The target was a Suppressor of fused-like domain-containing protein from Actinomycetes.

Target sequence: MSGYTRLKPEVAGGLGEHTMMDTTVHPPVVTHLHFEVADWLGDCLVQTFPCFLVTTSVGDRLASSGLSGFVPAAAEVTASDLFQDISPNGVLPDLRWLQVTGSAGEDDFGLDEKGQLVVSDQALALLRAGGLQHCRMEEF

Starting binder sequence: GKSLEELLEEAREAGLNGEDDEDFVENLVQVVESVAKKLGKYHYKLKKYVKIIVAKLAEEYGISKEAIALVAIREPEEFLELVEEEKAKN

In silico complex, binder last:
């Protein structure tokens, strides 16, 4: 039986003011993602609850992988004031919205009851190859 | 819609007093911050006062911080009024 891992990716920023989110349901439903980058440590997968983002290169690999449980989408990505202060010459990461649509423990990408990300061994291997050094992991 | 007090009473009646997942509480606090930005009420110490009010309400109603944070997301304007009152004490 394939294993599954709960991921707690780095929080590399936060939801910006242009984000459109319905908080009357849980987890909140986001229809436009504005992500303000702050203290990105370089991982290919980051979170800004309830959303997840991946680097464009990982997003492309995921799109051709045949793995289940996600839909790629565009996100508005900007530099926060903090990003400019702590990384004055830093390059803003090129990030895509990874909309997780699957069920935890069933699809390669899924959400548990609290909206936390759970991935299959195959999905985890792909993410690790893209750089995943600051993501906390728990057995699912 | 329901008021903040009504939502808190519903959480109490539902017995939402389990042990907190601190990462999940932090996630919910980040949603409150995002809502505060949209309402023009964000400032750099906001998270501190949000956590204080979450803790105070959790103790008052005898329910988890997770439950308080979920209620805060549902009725953010009333919740943020309590946060601003707490800030004003300092």
């Amino acid at each position: 039986m394939s294993g599954y891992t709960r991921l707690k990716p780095e929080v590399a920023g936060g939801l910006g003011e242009h984000t459109m989110m319905d908080t009357t349901v849980h987890p909140p439903v986001v229809t436009h993602l504005h992500f303000e980058v702050a203290d990105w440590l370089g991982d290919c997968l980051v979170q800004t609850f309830p959303c997840f983002l991946v680097t464009t290169s990982v997003g492309d690999r995921l799109a051709s992988s045949g793995l289940s449980g996600f839909v790629p989408a565009a996100a508005e990505v900007t530099a926060s004031d903090l990003f400019q202060d702590i990384s004055p010459n830093g390059v803003l990461p090129d990030l895509r919205w990874l909309q997780v649509t699957g069920s935890a423990g069933e699809d390669d990408f899924g959400l548990d009851e609290k909206g936390q990300l759970v991935v299959s061994d195959q999905a985890l291997a792909l993410l690790r190859a893209g750089g995943l050094q600051h993501c906390r992991m728990e057995e699912f | 819609g329901k008021s903040l007090e009504e939502l808190l009473e519903e959480a109490r009646e539902a017995g939402l007093n389990g042990e907190d997942d601190e990462d999940f509480v932090e996630n919910l606090v980040q949603v409150v911050e995002s809502v505060a930005k949209k309402l023009g009420k964000y400032h750099y110490k906001l998270k501190k006062y949000v956590k204080i009010i979450v803790a105070k309400l959790a103790e008052e109603y005898g329910i988890s911080k997770e439950a308080i944070a979920l209620v805060a997301i549902r009725e953010p304007e009333e919740f943020l009024e309590l946060v601003e009152e707490e800030k004003a004490k300092n």

Every structure and every conclusion about binding here came from computational prediction, not measurement.

## Design 1: Q30Y

Q30Y, in the binder's second helix, was disfavored by the calculation. The glutamine had only grazed target V11 and F49, whereas tyrosine packed against both. Binder F24, however, lost its contact with target H26, so the ring may have fitted at a cost elsewhere. The starting design remained the incumbent.

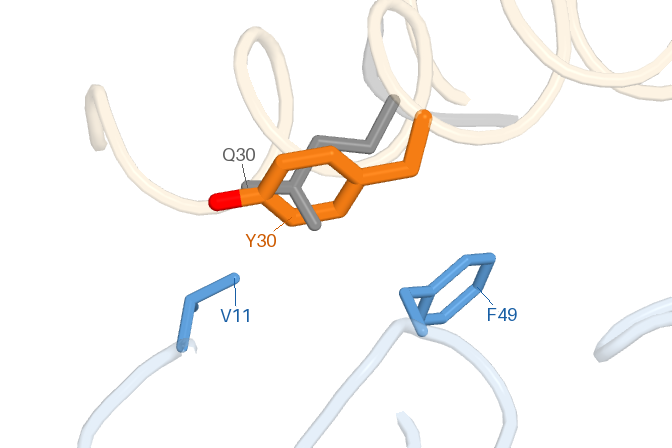
Q30Y beside target V11 and F49, with the old side chain gray, the new one orange and target residues blue. Each close-up shows one of several predicted models, with close polar atoms joined by dashes; only those that persist from model to model count as bonds in the text.

## Design 2: S34W

The calculation favored S34W, further along helix 2, and it became the incumbent. Serine had touched only target L15. Tryptophan packed against target L15, T19 and M21 and hydrogen-bonded to the backbone of G16. Covering this largely nonpolar patch probably outweighed the polar contacts lost by binder K37.

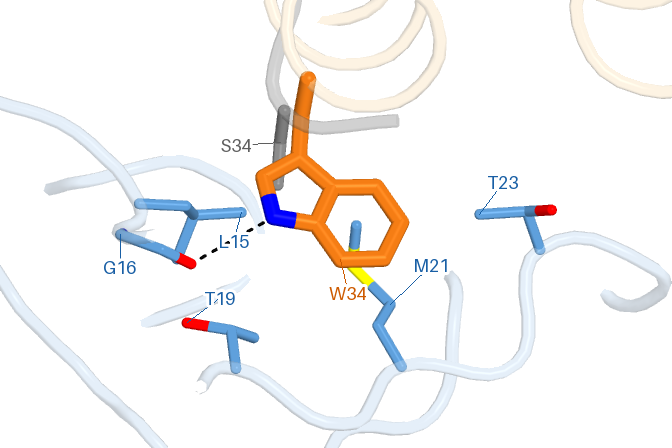
S34W with target L15, G16, T19, M21 and T23.

## Design 3: E81R

E81R, in helix 5, was favored and joined S34W in the incumbent. Neither side chain held a steady contact with the target. Elsewhere, binder Q30 gained a hydrogen bond to target T48 and packing on F49, but the contacts did not reveal how the charge reversal helped.

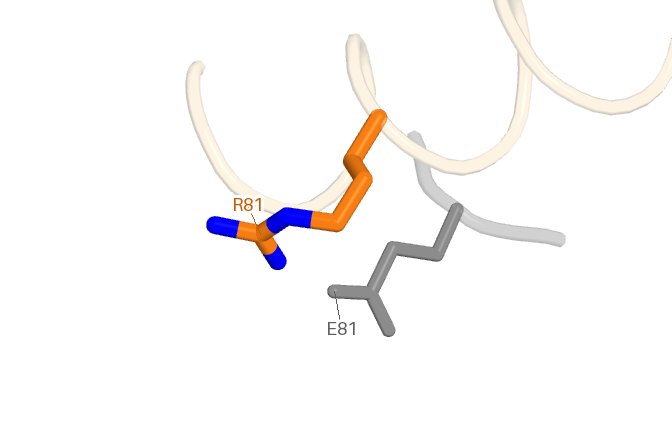
E81R, with no target residue near enough to draw.

## Design 4: N27F

The calculation strongly disfavored N27F, in helix 2. Asparagine had rested against target F49, and phenylalanine reached V11 and Q47 as well. But the binder shifted, and its D23 lost a salt bridge to target K8. The ring may have been too bulky for the original seating.

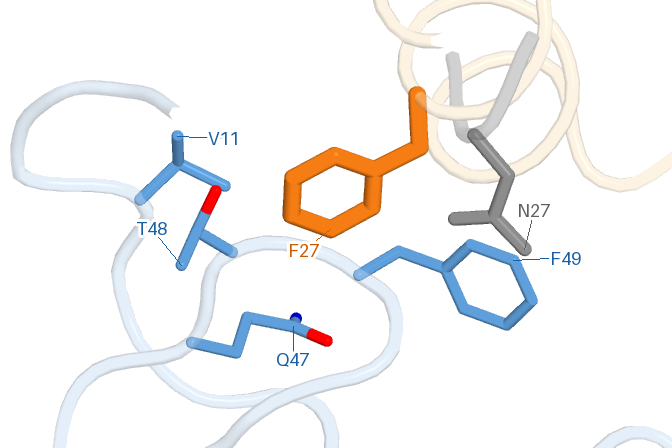
N27F with target V11, Q47, T48 and F49.

## Design 5: Q30A

Q30A was disfavored. In the incumbent, the glutamine hydrogen-bonded to target T48 and the G13 backbone and packed on F49; alanine kept none of this. Together with the tyrosine result, this suggested that the site suited a flexible side chain with an amide tip.

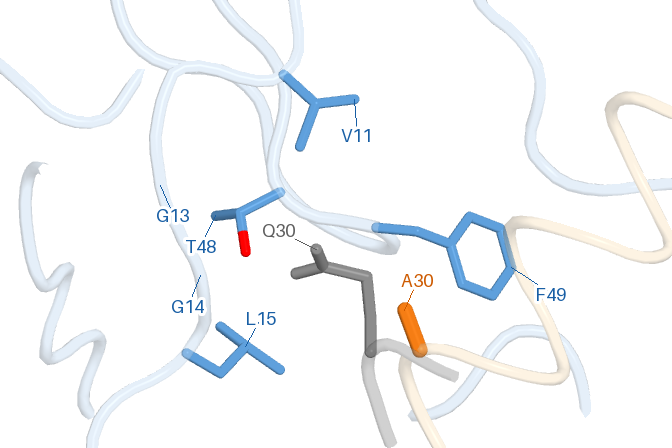
Q30A with target V11, G13, G14, L15, T48 and F49.

## Design 6: D23Y

The calculation was indifferent to D23Y, early in helix 2, and the incumbent stood. Tyrosine replaced the aspartate's salt bridges to target K8 and R136 with packing on K8, Q47 and R136 and hydrogen bonds to Q47 and the P9 backbone. Gains and losses apparently balanced.

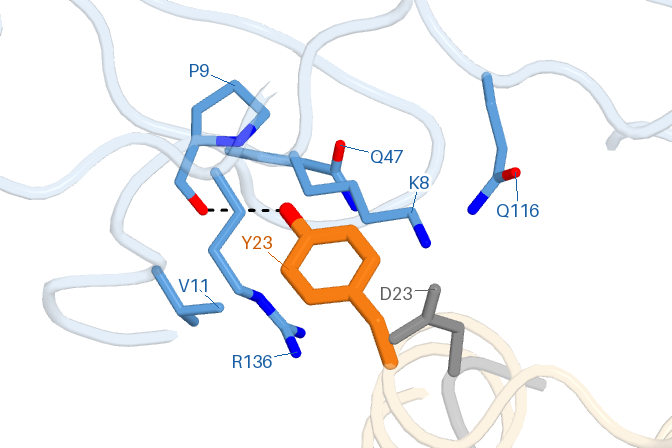
D23Y with target K8, P9, V11, Q47, Q116 and R136.

## Design 7: W34T

W34T was heavily disfavored by the calculation. Threonine still touched target L15 and M21, but lost the tryptophan's packing and backbone hydrogen bond at T19. Like serine, it seemed too small to cover the patch.

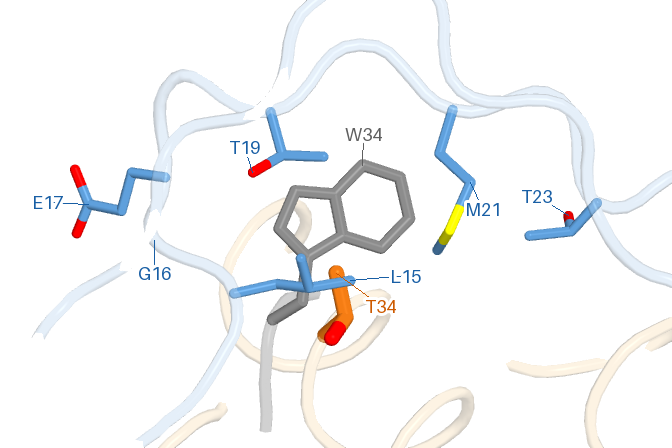
W34T with target L15, G16, E17, T19, M21 and T23.

## Design 8: R74M

R74M, in helix 4, was neither favored nor disfavored, so arginine stayed. Both side chains merely brushed target T23 and T24, which suggested that the positive charge contributed little here.

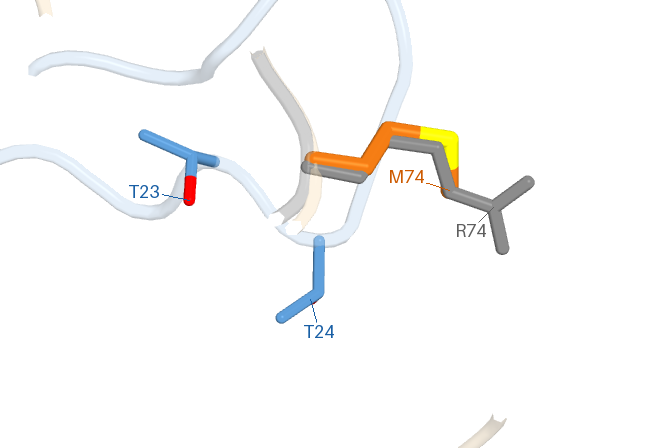
R74M beside target T23 and T24.

## Design 9: K38R

K38R, in helix 2, made no real difference to the calculation and was not kept. Arginine retained the lysine's packing on target E17 and added hydrogen bonds to the E17 and T19 backbone. Binder I73 meanwhile lost its backbone hydrogen bond to target T23, perhaps cancelling the gain.

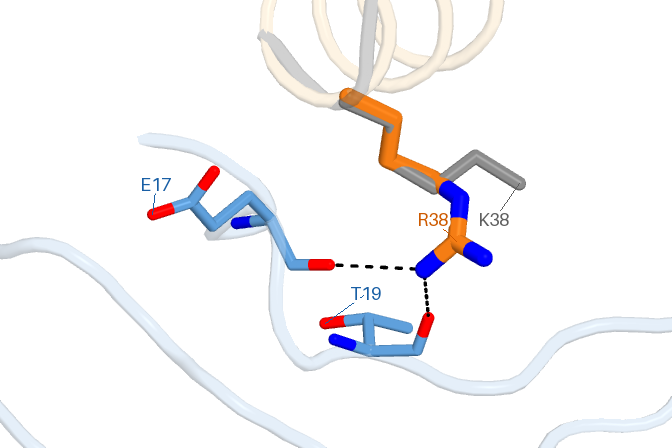
K38R beside target E17 and T19.

## Design 10: E19A

The calculation treated E19A, in a binder loop, as neutral. Neither glutamate nor alanine engaged the target steadily, so there was probably little to lose. The incumbent was unchanged.

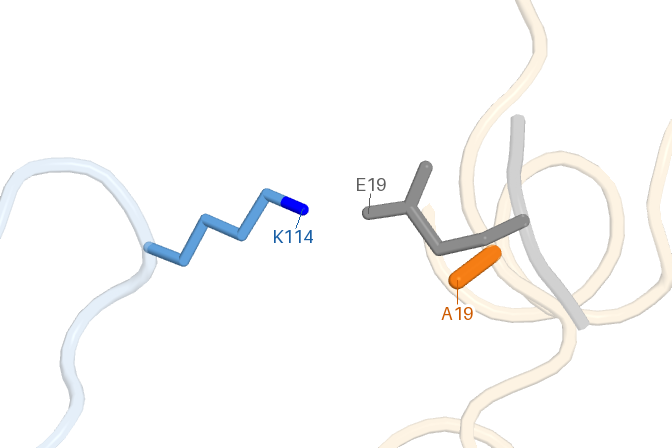
E19A with target K114.

## Design 11: D23Q

D23Q was favored by the calculation and entered the incumbent. Glutamine gave up the salt bridges to target K8 and R136 and only skimmed V11 and R136. Binder D21, in the preceding loop, took over those bridges and packed on K8. The benefit plausibly came from this handover, since the glutamine itself did so little.

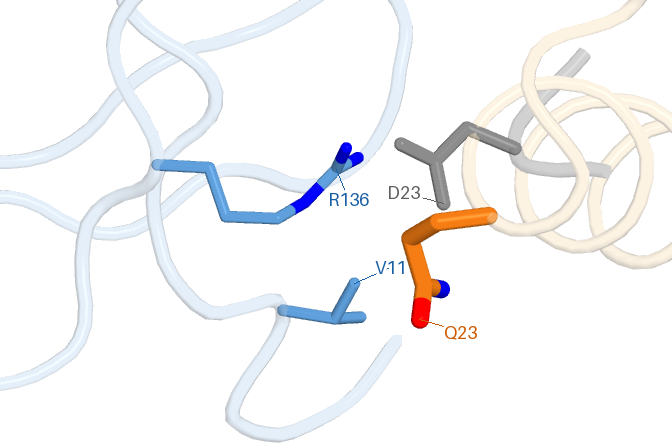
D23Q with target V11 and R136, the old binder overlaid on the new pose.

## Design 12: I73N

I73N, in helix 4, was strongly disfavored. Isoleucine had packed on target T23 and F49, with its backbone hydrogen-bonded to T23. Asparagine hardly reached either, and binder D21 lost its bridge to target R136. A polar amide was probably a poor substitute for hydrocarbon against the phenylalanine ring.

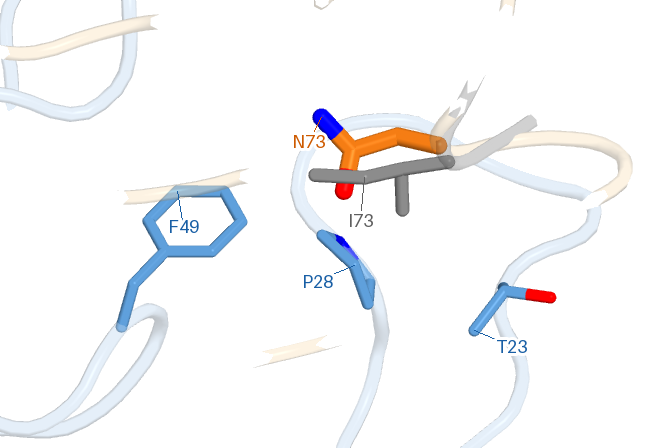
I73N with target T23, P28 and F49.

## Design 13: E66D

The calculation disfavored E66D, also in helix 4. Glutamate had formed a salt bridge with target K114; aspartate, equally charged but one carbon shorter, made no steady contact. The binder shifted, and its D21 lost target K8 and R136. Reach appeared to matter here.

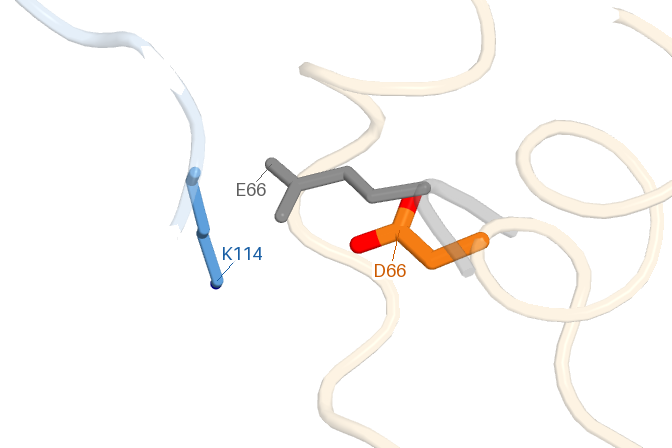
E66D with target K114.

## Design 14: Q23V

Q23V was disfavored. Glutamine's faint contacts with target V11 and R136 gave way to an equally faint one with Q116. Binder F24 and L28 came off target F49, and binder D21 stopped packing on target K8. Valine, branched near the backbone and less suited to helices, may have unsettled its neighbors.

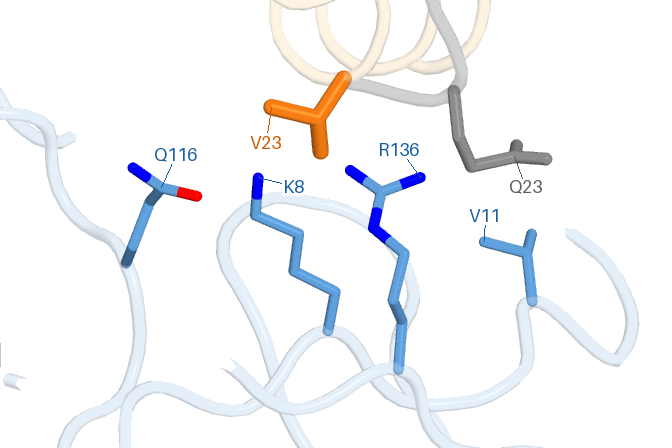
Q23V with target K8, V11, Q116 and R136.

## Design 15: R81E

For the reversion R81E, the calculation showed no clear preference, and arginine stayed. Again, neither residue touched the target steadily. The earlier advantage of arginine was therefore either dependent on the surrounding sequence or not robust.

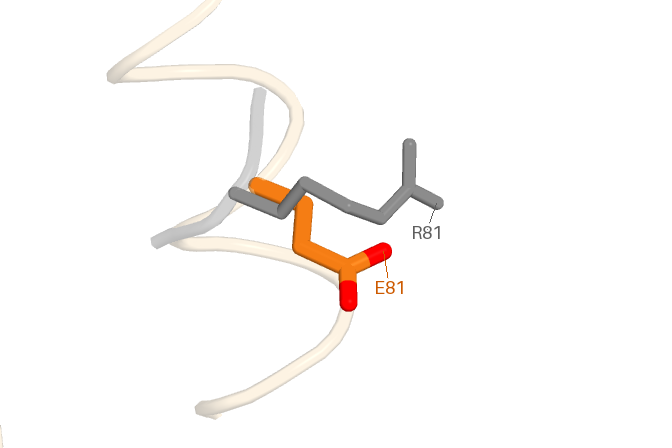
R81E, with no target residue within drawing range.

## Design 16: I68V

I68V, in helix 4, came out level with the incumbent and was not adopted. Neither side chain had a lasting target contact, and removing a methyl group seemed to be tolerated.

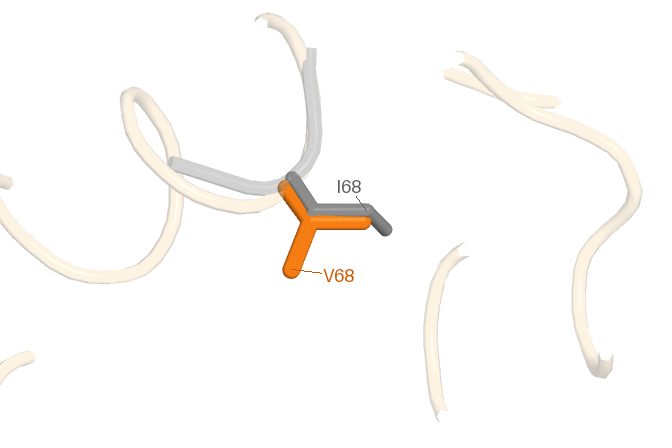
I68V, with no target residue close enough to show.

## Design 17: L28F

The calculation disfavored L28F, in helix 2. Leucine had packed on target F49, but phenylalanine made no steady target contact, and binder D21 lost its bridges to target K8 and R136. The larger, stiffer side chain probably did not fit the leucine's space.

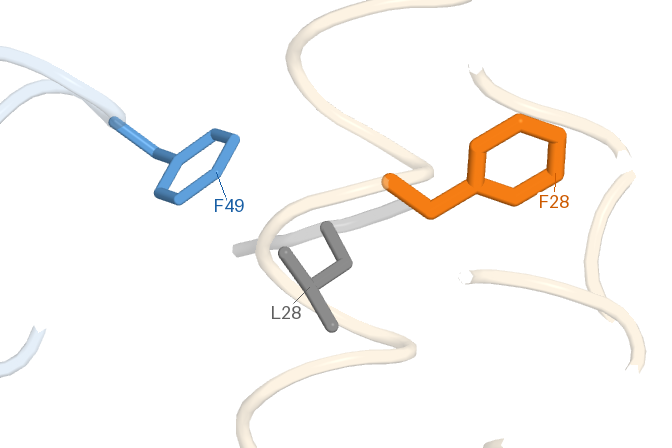
L28F with target F49.

## Design 18: F24H

F24H, in helix 2, was disfavored by the calculation. Phenylalanine had packed against target F49, K114 and Q116, and histidine held none of them. The binder moved, and its D21 again lost target K8 and R136. The smaller, more polar ring was likely a poorer match for this surface.

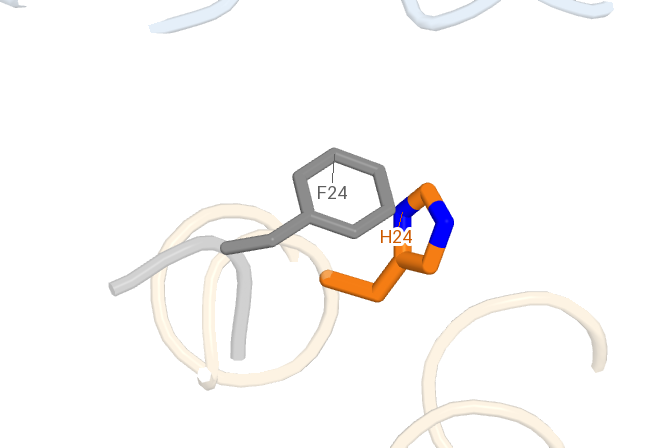
F24H, the old binder overlaid on the new pose, with no target residue near enough to draw.

## What the target wanted

The best design overall carried D23Q/S34W/E81R. The calculation strongly favored it over the start and predicted its interface with confidence.

Final binder sequence: GKSLEELLEEAREAGLNGEDDEQFVENLVQVVEWVAKKLGKYHYKLKKYVKIIVAKLAEEYGISKEAIALVAIREPEEFLRLVEEEKAKN

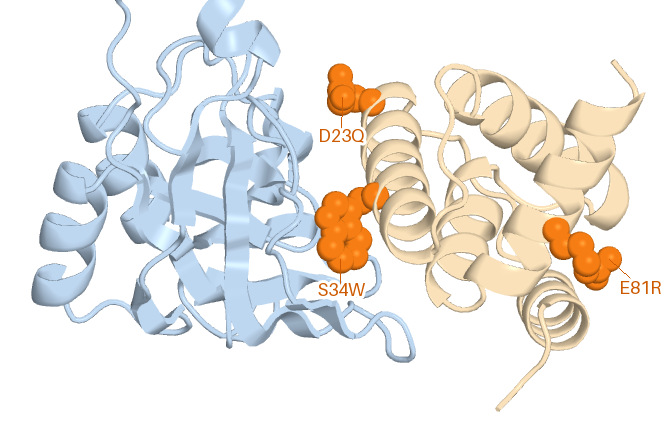
The final complex, with the target pale blue, the binder pale orange and the side chains changed by D23Q/S34W/E81R as orange spheres.

The predictions favored a nonpolar cluster around target F49, formed by binder F24, L28, V31, L70 and I73. Of those tested, position 24 preferred phenylalanine, 28 leucine and 73 isoleucine. They also favored a large aromatic side chain, tryptophan, at binder position 34, covering target L15, T19 and M21.

Among the polar contacts, binder position 66 needed glutamate's length to reach target K114 in the models. Binder D21, never itself mutated, paired with target K8 and R136 despite the like charge of nearby E138, and glutamine at binder position 23 appeared to permit that arrangement. Glutamine was also preferred at binder position 30, where it hydrogen-bonded to the target's G13 backbone. Binder positions 19, 38, 68 and 74 tolerated the substitutions tried, and the case for arginine at 81 remained uncertain.

The predictions argued against aromatic bulk at binder positions 27, 28 and 30, alanine at 30, valine at 23, small side chains at 34, a shorter acid at 66, and polar replacements at 24 or 73.